Designing a nanobody against an anti-sigma factor antagonist

The target is an anti-sigma factor antagonist from Amycolatopsis thermoflava: MEGSERQREWPQDVWDVAAVTVEHVDTIVVVTARGDFDLVTVPRLRAALAQALAGEPSPAVLVVDLTEVTFFGAAAMAALLEAGEIGGESTELRLAASEQSQRFLRIGGLDQIFTLYRSLEGALST

The starting nanobody, with residues numbered sequentially along each chain: EVQLVESGGGLVQAGGSLRLSCVASGITFGFELMAWYRQPPGNERDWVATITSRITAYADSVKGRFTVSRDNAKNTLYLQMNSLEPEDTATYYCWDASYEIWGQGTLVTVSS

Predicted starting complex, target first:
């Protein structure tokens, strides 16, 4: 270990391409995603969604906040559809996403299955 | 280069059945999410069905009548359409989410 001089560390974004957190507020669970979600990183999103849906009691509402996602590919869209299937009629799944991400989600048909919101605040207030 | 080509459209009488195919060509890849859309004459493109490796989903207007499936070895997506109605008349398109590409469409006409 060198003395008092810090070693240059790799930028955090190089090591943390995708981040997902889960927060519980009463009967609402919020899954927040940031970064790039492709075939390599989507397992983190799937795991967080599974954790959120596995609660006892299961949540009445699950909010997925995608507003800080920089890339949202086909695998991530499929993960959201699969989470909706797992939640079934027991859990209302709401998606907060940027306008660009919403255009992609709509082409995939997800607006026909889930309610899309422009912000986390919107998804929580209804 | 990946291309999607739909086929199997045609004229069919109400109550009939038709199977559409969408063949993917070019560099082979896994189909993570694919969809069928339709565009009735003079109208916007409407979602019909989506398929992933794990689930399928359908628009309410076609549930119980249409079935989406795929054969990954042949890079082919199918739409089986049963109990066809005149309102199903449209150009049917397939779409791939990974490449964000559409096929050219195949016309289905359902006569009364």
């Amino acid at each position: 270990m060198e003395g008092s001089e810090r070693q240059r560390e790799w930028p955090q974004d190089v090591w943390d391409v995708a981040a997902v957190t889960v927060e519980h507020v009463d009967t609402i669970v919020v899954v927040t995603a940031r970064g790039d979600f492709d075939l390599v990183t989507v397992p983190r999103l799937r795991a967080a969604l599974a954790q959120a849906l596995a609660g006892e009691p299961s949540p009445a509402v699950l909010v997925v906040d995608l507003t800080e996602v920089t890339f949202f590919g086909a695998a991530a869209m499929a993960a959201l559809l699969e989470a909706g299937e797992i939640g079934g009629e027991s859990t209302e799944l709401r998606l907060a996403a940027s306008e660009q991400s919403q255009r992609f989600l709509r082409i995939g048909g997800l607006d026909q299955i889930f309610t899309l919101y422009r912000s986390l605040e919107g998804a929580l207030s209804t | 280069e990946v291309q999607l080509v739909e086929s199997g459209g045609g004229l069919v009488q109400a109550g009939g059945s038709l199977r559409l195919s969408c063949v993917a060509s070019g560099i082979t890849f896994g189909f993570e999410l694919m969809a069928w859309y339709r565009q009735p004459p003079g109208n916007e493109r409407d979602w019909v069905a989506t398929i992933t490796s794990r689930i399928t989903a359908y628009a309410d207007s076609v549930k119980g009548r249409f079935t989406v499936s795929r054969d990954n070895a042949k890079n082919t997506l199918y739409l089986q359409m049963n109990s066809l109605e005149p309102e199903d008349t449209a150009t049917y398109y397939c779409w791939d989410a990974s490449y964000e590409i559409w096929g050219q469409g195949t016309l289905v006409t359902v006569s009364s």

Every structure and binding effect here comes from computation, and none has been measured.

1. What does asparagine in place of the nanobody's Thr52 do? Result: the mutant ranks far lower than the starting design. Thr52, in the CDR2 loop, rests against the target's helical Ala78. With the longer, more polar asparagine, the complex cannot be modelled reliably, so there are no new contacts to explain the drop. The starting design remains the current lead.

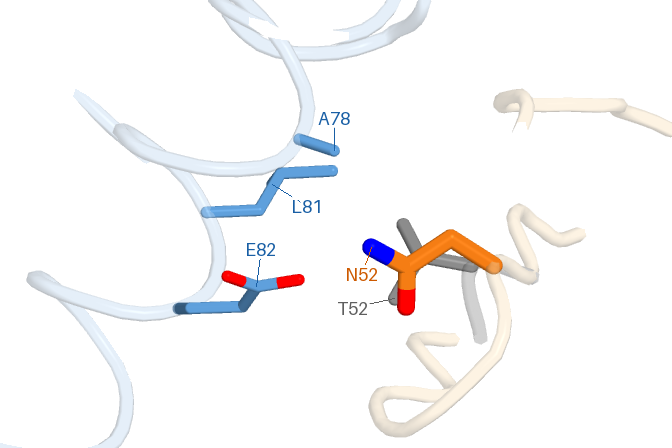
Asn52 overlaid on the earlier pose near Ala78, Leu81 and Glu82, with the old side chain gray, the new one orange and target residues blue. The close-ups each come from a single predicted structure, whose polar contacts are dashed; the discussion ignores those that don't recur across predictions.

2. How does asparagine fare in place of Thr50, also in CDR2? Result: the ranking is essentially unchanged. Thr50 hydrogen-bonds to the backbone of the target's Gly108, whereas Asn50 lies against the target's Leu81. The nanobody's Leu33 also shifts from Ala78 to Leu81. The gains and losses may simply cancel, and the mutation is not kept.

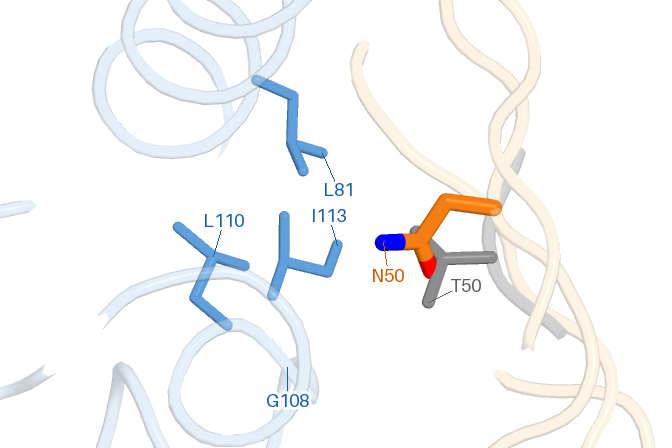
Asparagine in place of Thr50, with the target's Leu81, Gly108 and Ile113.

3. What about tyrosine in place of Glu32 in CDR1, together with tryptophan in place of Ala97 in CDR3? Result: a large predicted loss. Glu32 meets the target's Leu39 and Ala97 meets its Ala74, but the double mutant finds no dependable binding position. Added aromatic bulk could be the trouble, though neither mutation can be singled out.

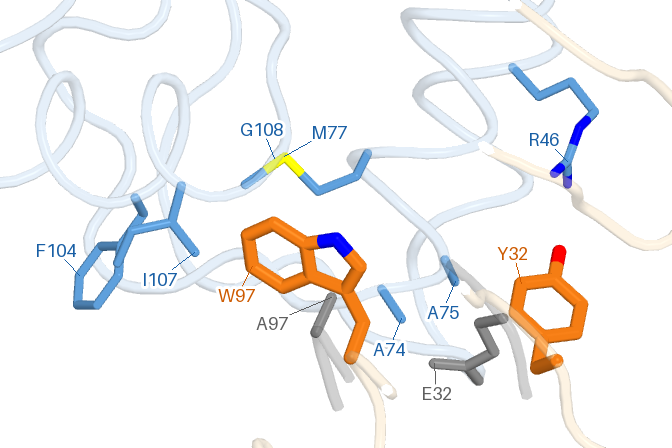
Trp97 and Tyr32, with target residues including Ala74, Ala75, Met77 and Phe104.

4. What happens with isoleucine in place of Thr52? Result: it ranks far below the current lead. Where threonine meets only the target's Ala78, isoleucine also reaches Ala74, Met77 and Leu81. However, the nanobody's Arg54 loses its salt bridge to the target's Glu82, while also leaving the like-charged Arg46. The larger side chain may unsettle CDR2 by more than the extra hydrophobic contact repays.

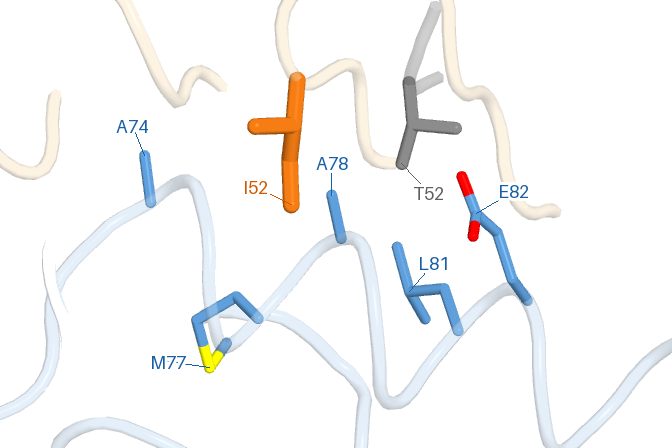
Isoleucine in place of Thr52, among the target's Ala74, Met77, Ala78, Leu81 and Glu82.

5. How does valine do in place of Ala97? Result: a predicted loss. Valine keeps alanine's contact with the target's Ala74, but the nanobody's Trp95 and Glu100 both lose Phe104, and its Leu33 loses Ala78. A branched side chain here seems to prop its neighbors away from the target.

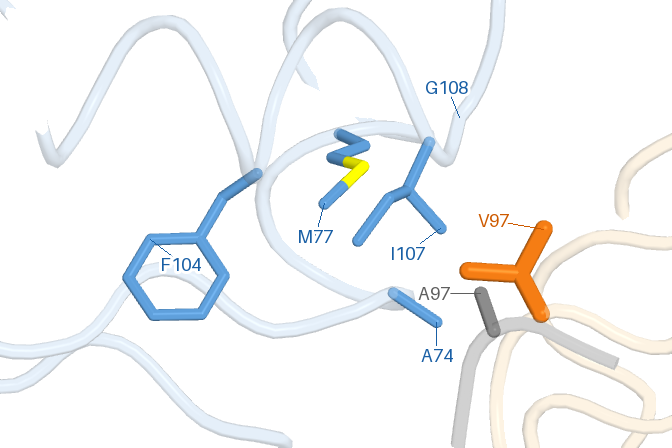
Valine in place of Ala97, near the target's Ala74, Met77 and Phe104.

6. What follows from serine in place of Thr56 in CDR2? Result: the mutant ranks higher and becomes the current lead. Neither residue makes lasting contact with the target, so the interface offers no explanation. Removing a methyl group might help the loop settle, but that is conjecture.

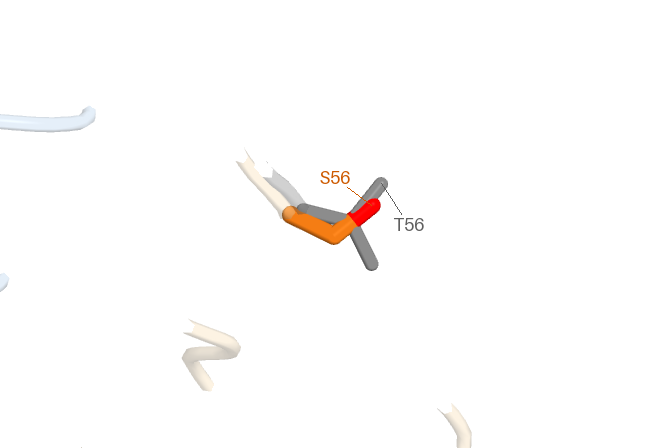
Serine in place of Thr56, with no target residue near enough to draw.

7. What is the effect of tryptophan in place of Glu100 in CDR3? Result: it ranks lower than the Ser56 lead. Glu100 lies against the target's Phe104, and tryptophan touches both Phe104 and Ile107. An aromatic ring looks suited to these hydrophobic residues, but the nanobody's Trp95 loses Phe104, suggesting that the two rings compete for one surface.

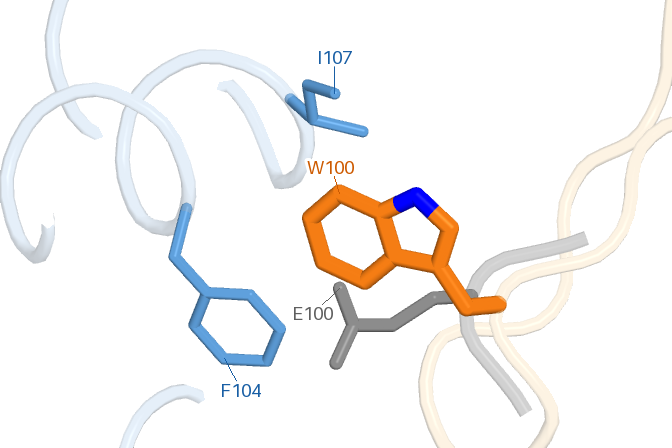
Tryptophan in place of Glu100, beside the target's Phe104 and Ile107.

8. How about lysine in place of both Arg54 and Ala97? Result: the pair brings a large predicted loss. In the current lead, Arg54 forms its salt bridge with the target's Glu82, and Ala97 sits against Ala74 and Phe104. The mutant yields no trustworthy model of the complex. Lysine preserves the charge at 54 but brings length and charge to a nonpolar spot at 97, and either mutation could be responsible.

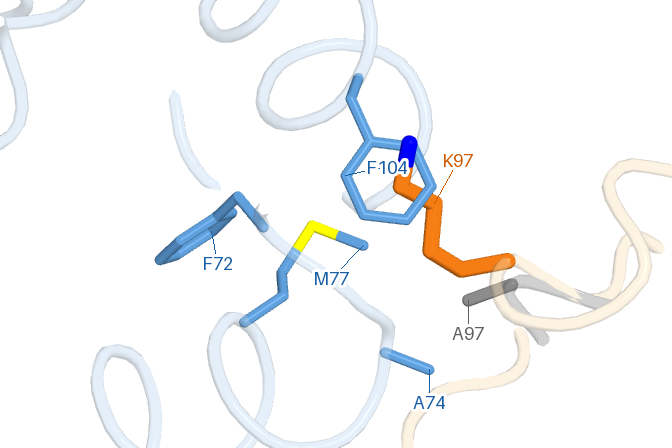
Lys97 overlaid on the earlier pose, near the target's Phe72, Ala74, Met77 and Phe104.

9. What does arginine in place of Ser53 do in CDR2? Result: a predicted gain, and Arg53 joins Ser56 in the current lead. Both serine and arginine only graze the target's Glu82. A positive charge near that acidic side chain may help at a distance, but no new salt bridge appears to confirm the idea.

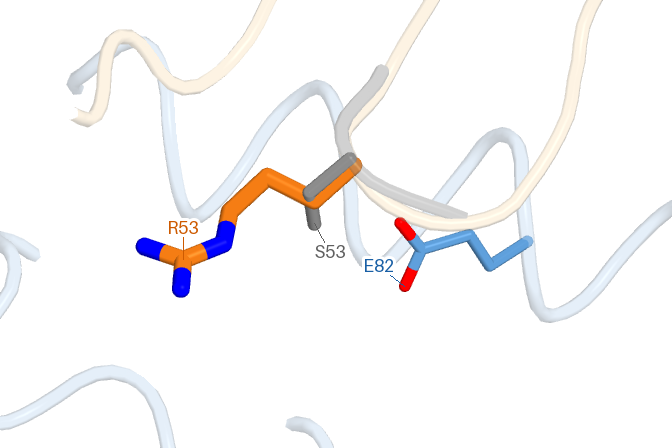
Arginine in place of Ser53, with the target's Glu82.

10. What comes of asparagine in place of Leu33 in CDR1? Result: the mutant falls far down the ranking. Leucine nestles against the target's Met77 and Ala78. With asparagine, the nanobody docks differently and residue 33 meets Leu81 instead. A polar amide probably cannot replace the hydrophobic contact that helps set the original orientation.

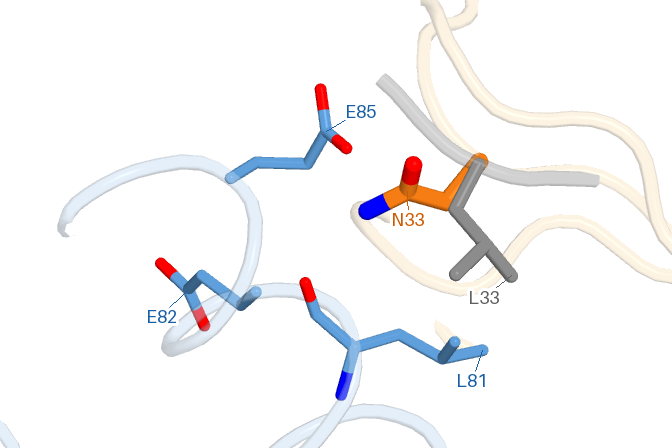
Asparagine in place of Leu33, with the old binder overlaid on the new pose near the target's Leu81, Glu82 and Glu85.

11. What happens with valine in place of Ile55 in CDR2, plus aspartate in place of Ser98 in CDR3? Result: this mutant ranks higher, and both mutations enter the current lead. The smaller valine covers the same target residues as isoleucine: Leu81, Glu82 and Glu85. Aspartate, like serine, just brushes Ala74. These unchanged contacts do not explain the gain, and neither mutation can take the credit alone.

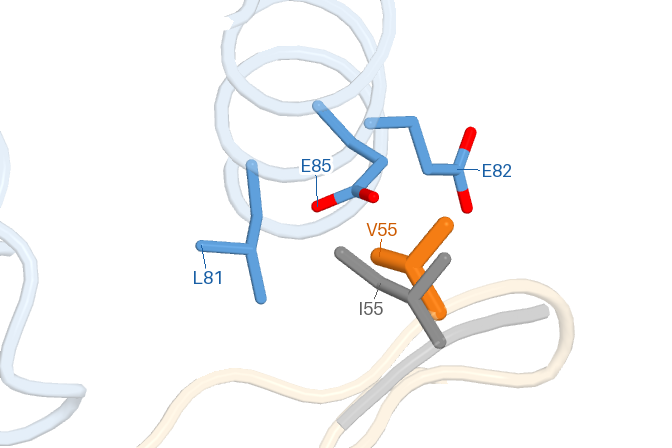
Valine in place of Ile55, against the target's Leu81, Glu82 and Glu85.

12. How does isoleucine fare in place of Ala97? Result: the predicted loss is large. Isoleucine extends beyond the target's Ala74 to Met77, and the nanobody's Trp47 picks up Gly108. But framework Tyr37 loses its hydrogen bond to the Arg106 backbone and its side-chain packing with Ile107, while Leu33 loses Ala78. As with valine, bulk at 97 appears to disturb the fit elsewhere.

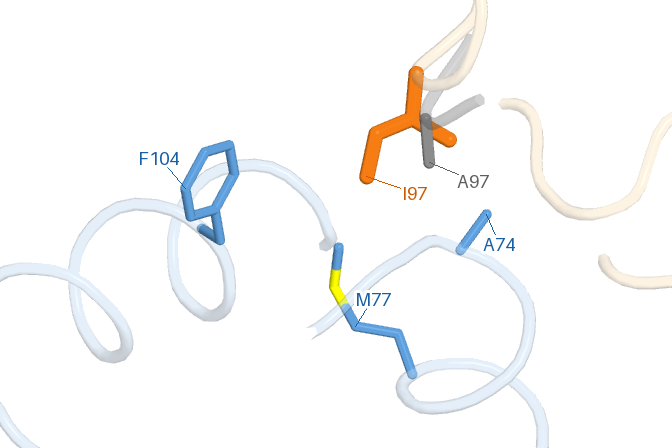
Isoleucine in place of Ala97, with the target's Ala74, Met77 and Phe104.

13. What about histidine in place of Thr52? Result: it ranks far lower. In the current lead, Thr52 touches the target's Ala78 and Leu81 and hydrogen-bonds to Glu82. Histidine still meets Ala78 and Glu82 but gives up Leu81 and the hydrogen bond. Elsewhere on the nanobody, Glu32 loses Ala74 and Ala75, and Thr50 loses Leu81, although Ala57 gains Ile113. Every replacement so far is larger than threonine, which suggests that space is tight.

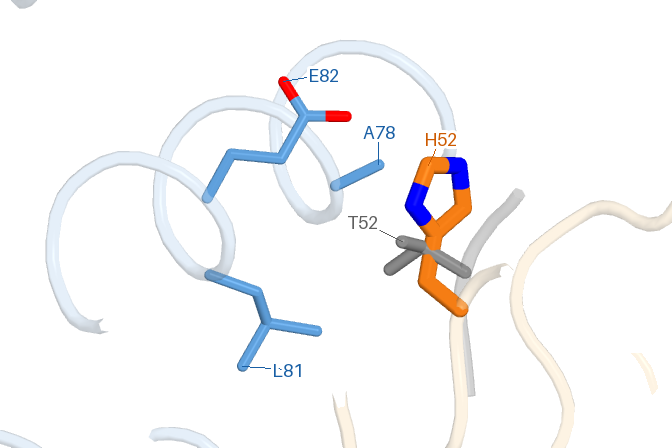
Histidine in place of Thr52, beside the target's Ala78, Leu81 and Glu82.

14. What do serine in place of Thr50 and glycine in place of Ala97 do together? Result: a predicted loss. Ser50 retains the hydrogen bond to the target's Gly108 but drops the contact threonine now makes with Leu81, and Gly97 hardly reaches Ala74. The nanobody's Trp95 also loses Met77 and Phe104, and Leu33 loses Ala78. Each mutation removes a methyl group, plausibly loosening the fit, but their effects cannot be separated.

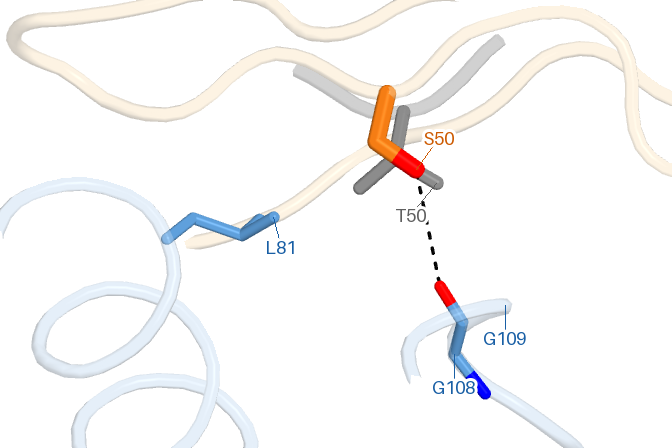
Serine in place of Thr50, near the target's Leu81, Gly108 and Gly109.

15. What is the effect of leucine in place of Met34 in CDR1? Result: the mutant ranks below the current lead. Neither side chain holds a contact with the target, yet the nanobody's Leu33 loses Ala78, and its Thr50 and Ala57 lose Leu81. Methionine may support the binding loops from within the nanobody.

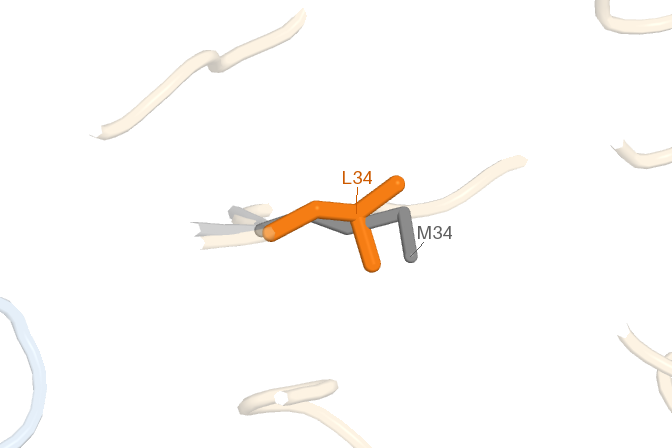
Leucine in place of Met34, with no target residue close enough to show.

16. How does asparagine in place of Thr52 combine with tryptophan in place of Glu100? Result: a large predicted loss, so the current lead stands. Asn52 matches threonine's contacts with the target's Ala78, Leu81 and Glu82, hydrogen bond included, and Trp100 again adds Ile107 to Phe104. Around them, the nanobody's Thr50 and Ala57 lose Leu81, Ala57 gains Ile113, and Arg54 fits less closely against Glu82. Each mutation ranked lower alone on an earlier lead, so both may contribute.

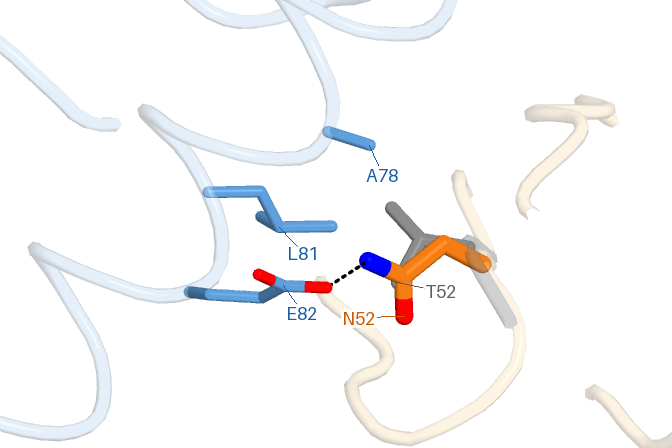
Asparagine in place of Thr52, with the target's Ala78, Leu81 and Glu82.

The best design overall is mutant 11, carrying Arg53, Val55, Ser56 and Asp98. It ranks far higher than the start, and its interface is predicted with confidence: EVQLVESGGGLVQAGGSLRLSCVASGITFGFELMAWYRQPPGNERDWVATITRRVSAYADSVKGRFTVSRDNAKNTLYLQMNSLEPEDTATYYCWDADYEIWGQGTLVTVSS

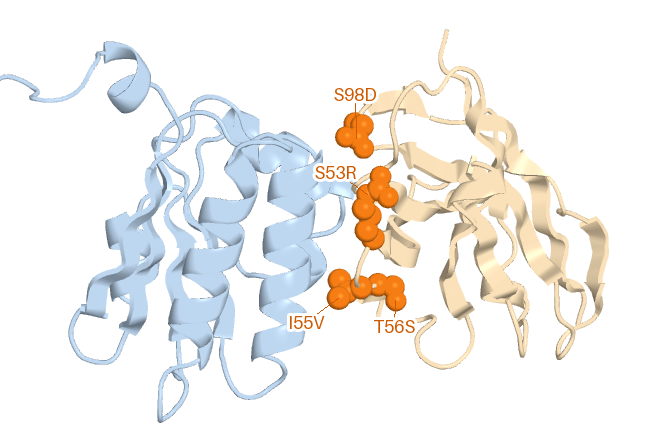
The whole final complex, with the target pale blue, the nanobody pale orange and side chains that differ from the start as orange spheres.

The predictions favor a close, mostly nonpolar fit along the target's helical surface from Ala74 to Glu85. That means hydrophobic Leu33 against Met77 and Ala78, small Ala97 against Ala74, and compact Thr52 touching Ala78 and Leu81 while hydrogen-bonding to Glu82. Positively charged Arg54 pairs with Glu82, and aliphatic Val55 covers Leu81. Thr50 links Leu81 to the Gly108 backbone, though asparagine ranked similarly there in the starting design.

The target's stretch from Phe104 to Ile113 is met by aromatic side chains. The nanobody's Trp95 lies against Phe104 and Ile107, Tyr37 hydrogen-bonds to the Arg106 and Ile107 backbone, and Trp47 covers Gly109, Gln112 and Ile113. None of these is mutated here, so their importance is inferred from contacts alone.

The predictions disfavor larger side chains at nanobody positions 52 and 97, polar asparagine at 33, tryptophan at 100 and leucine at 34. They favor leaving the central contacts intact and making changes at the margins, as with arginine at 53 and serine at 56, because a side chain that touches more of this target often costs its neighbors their own contacts.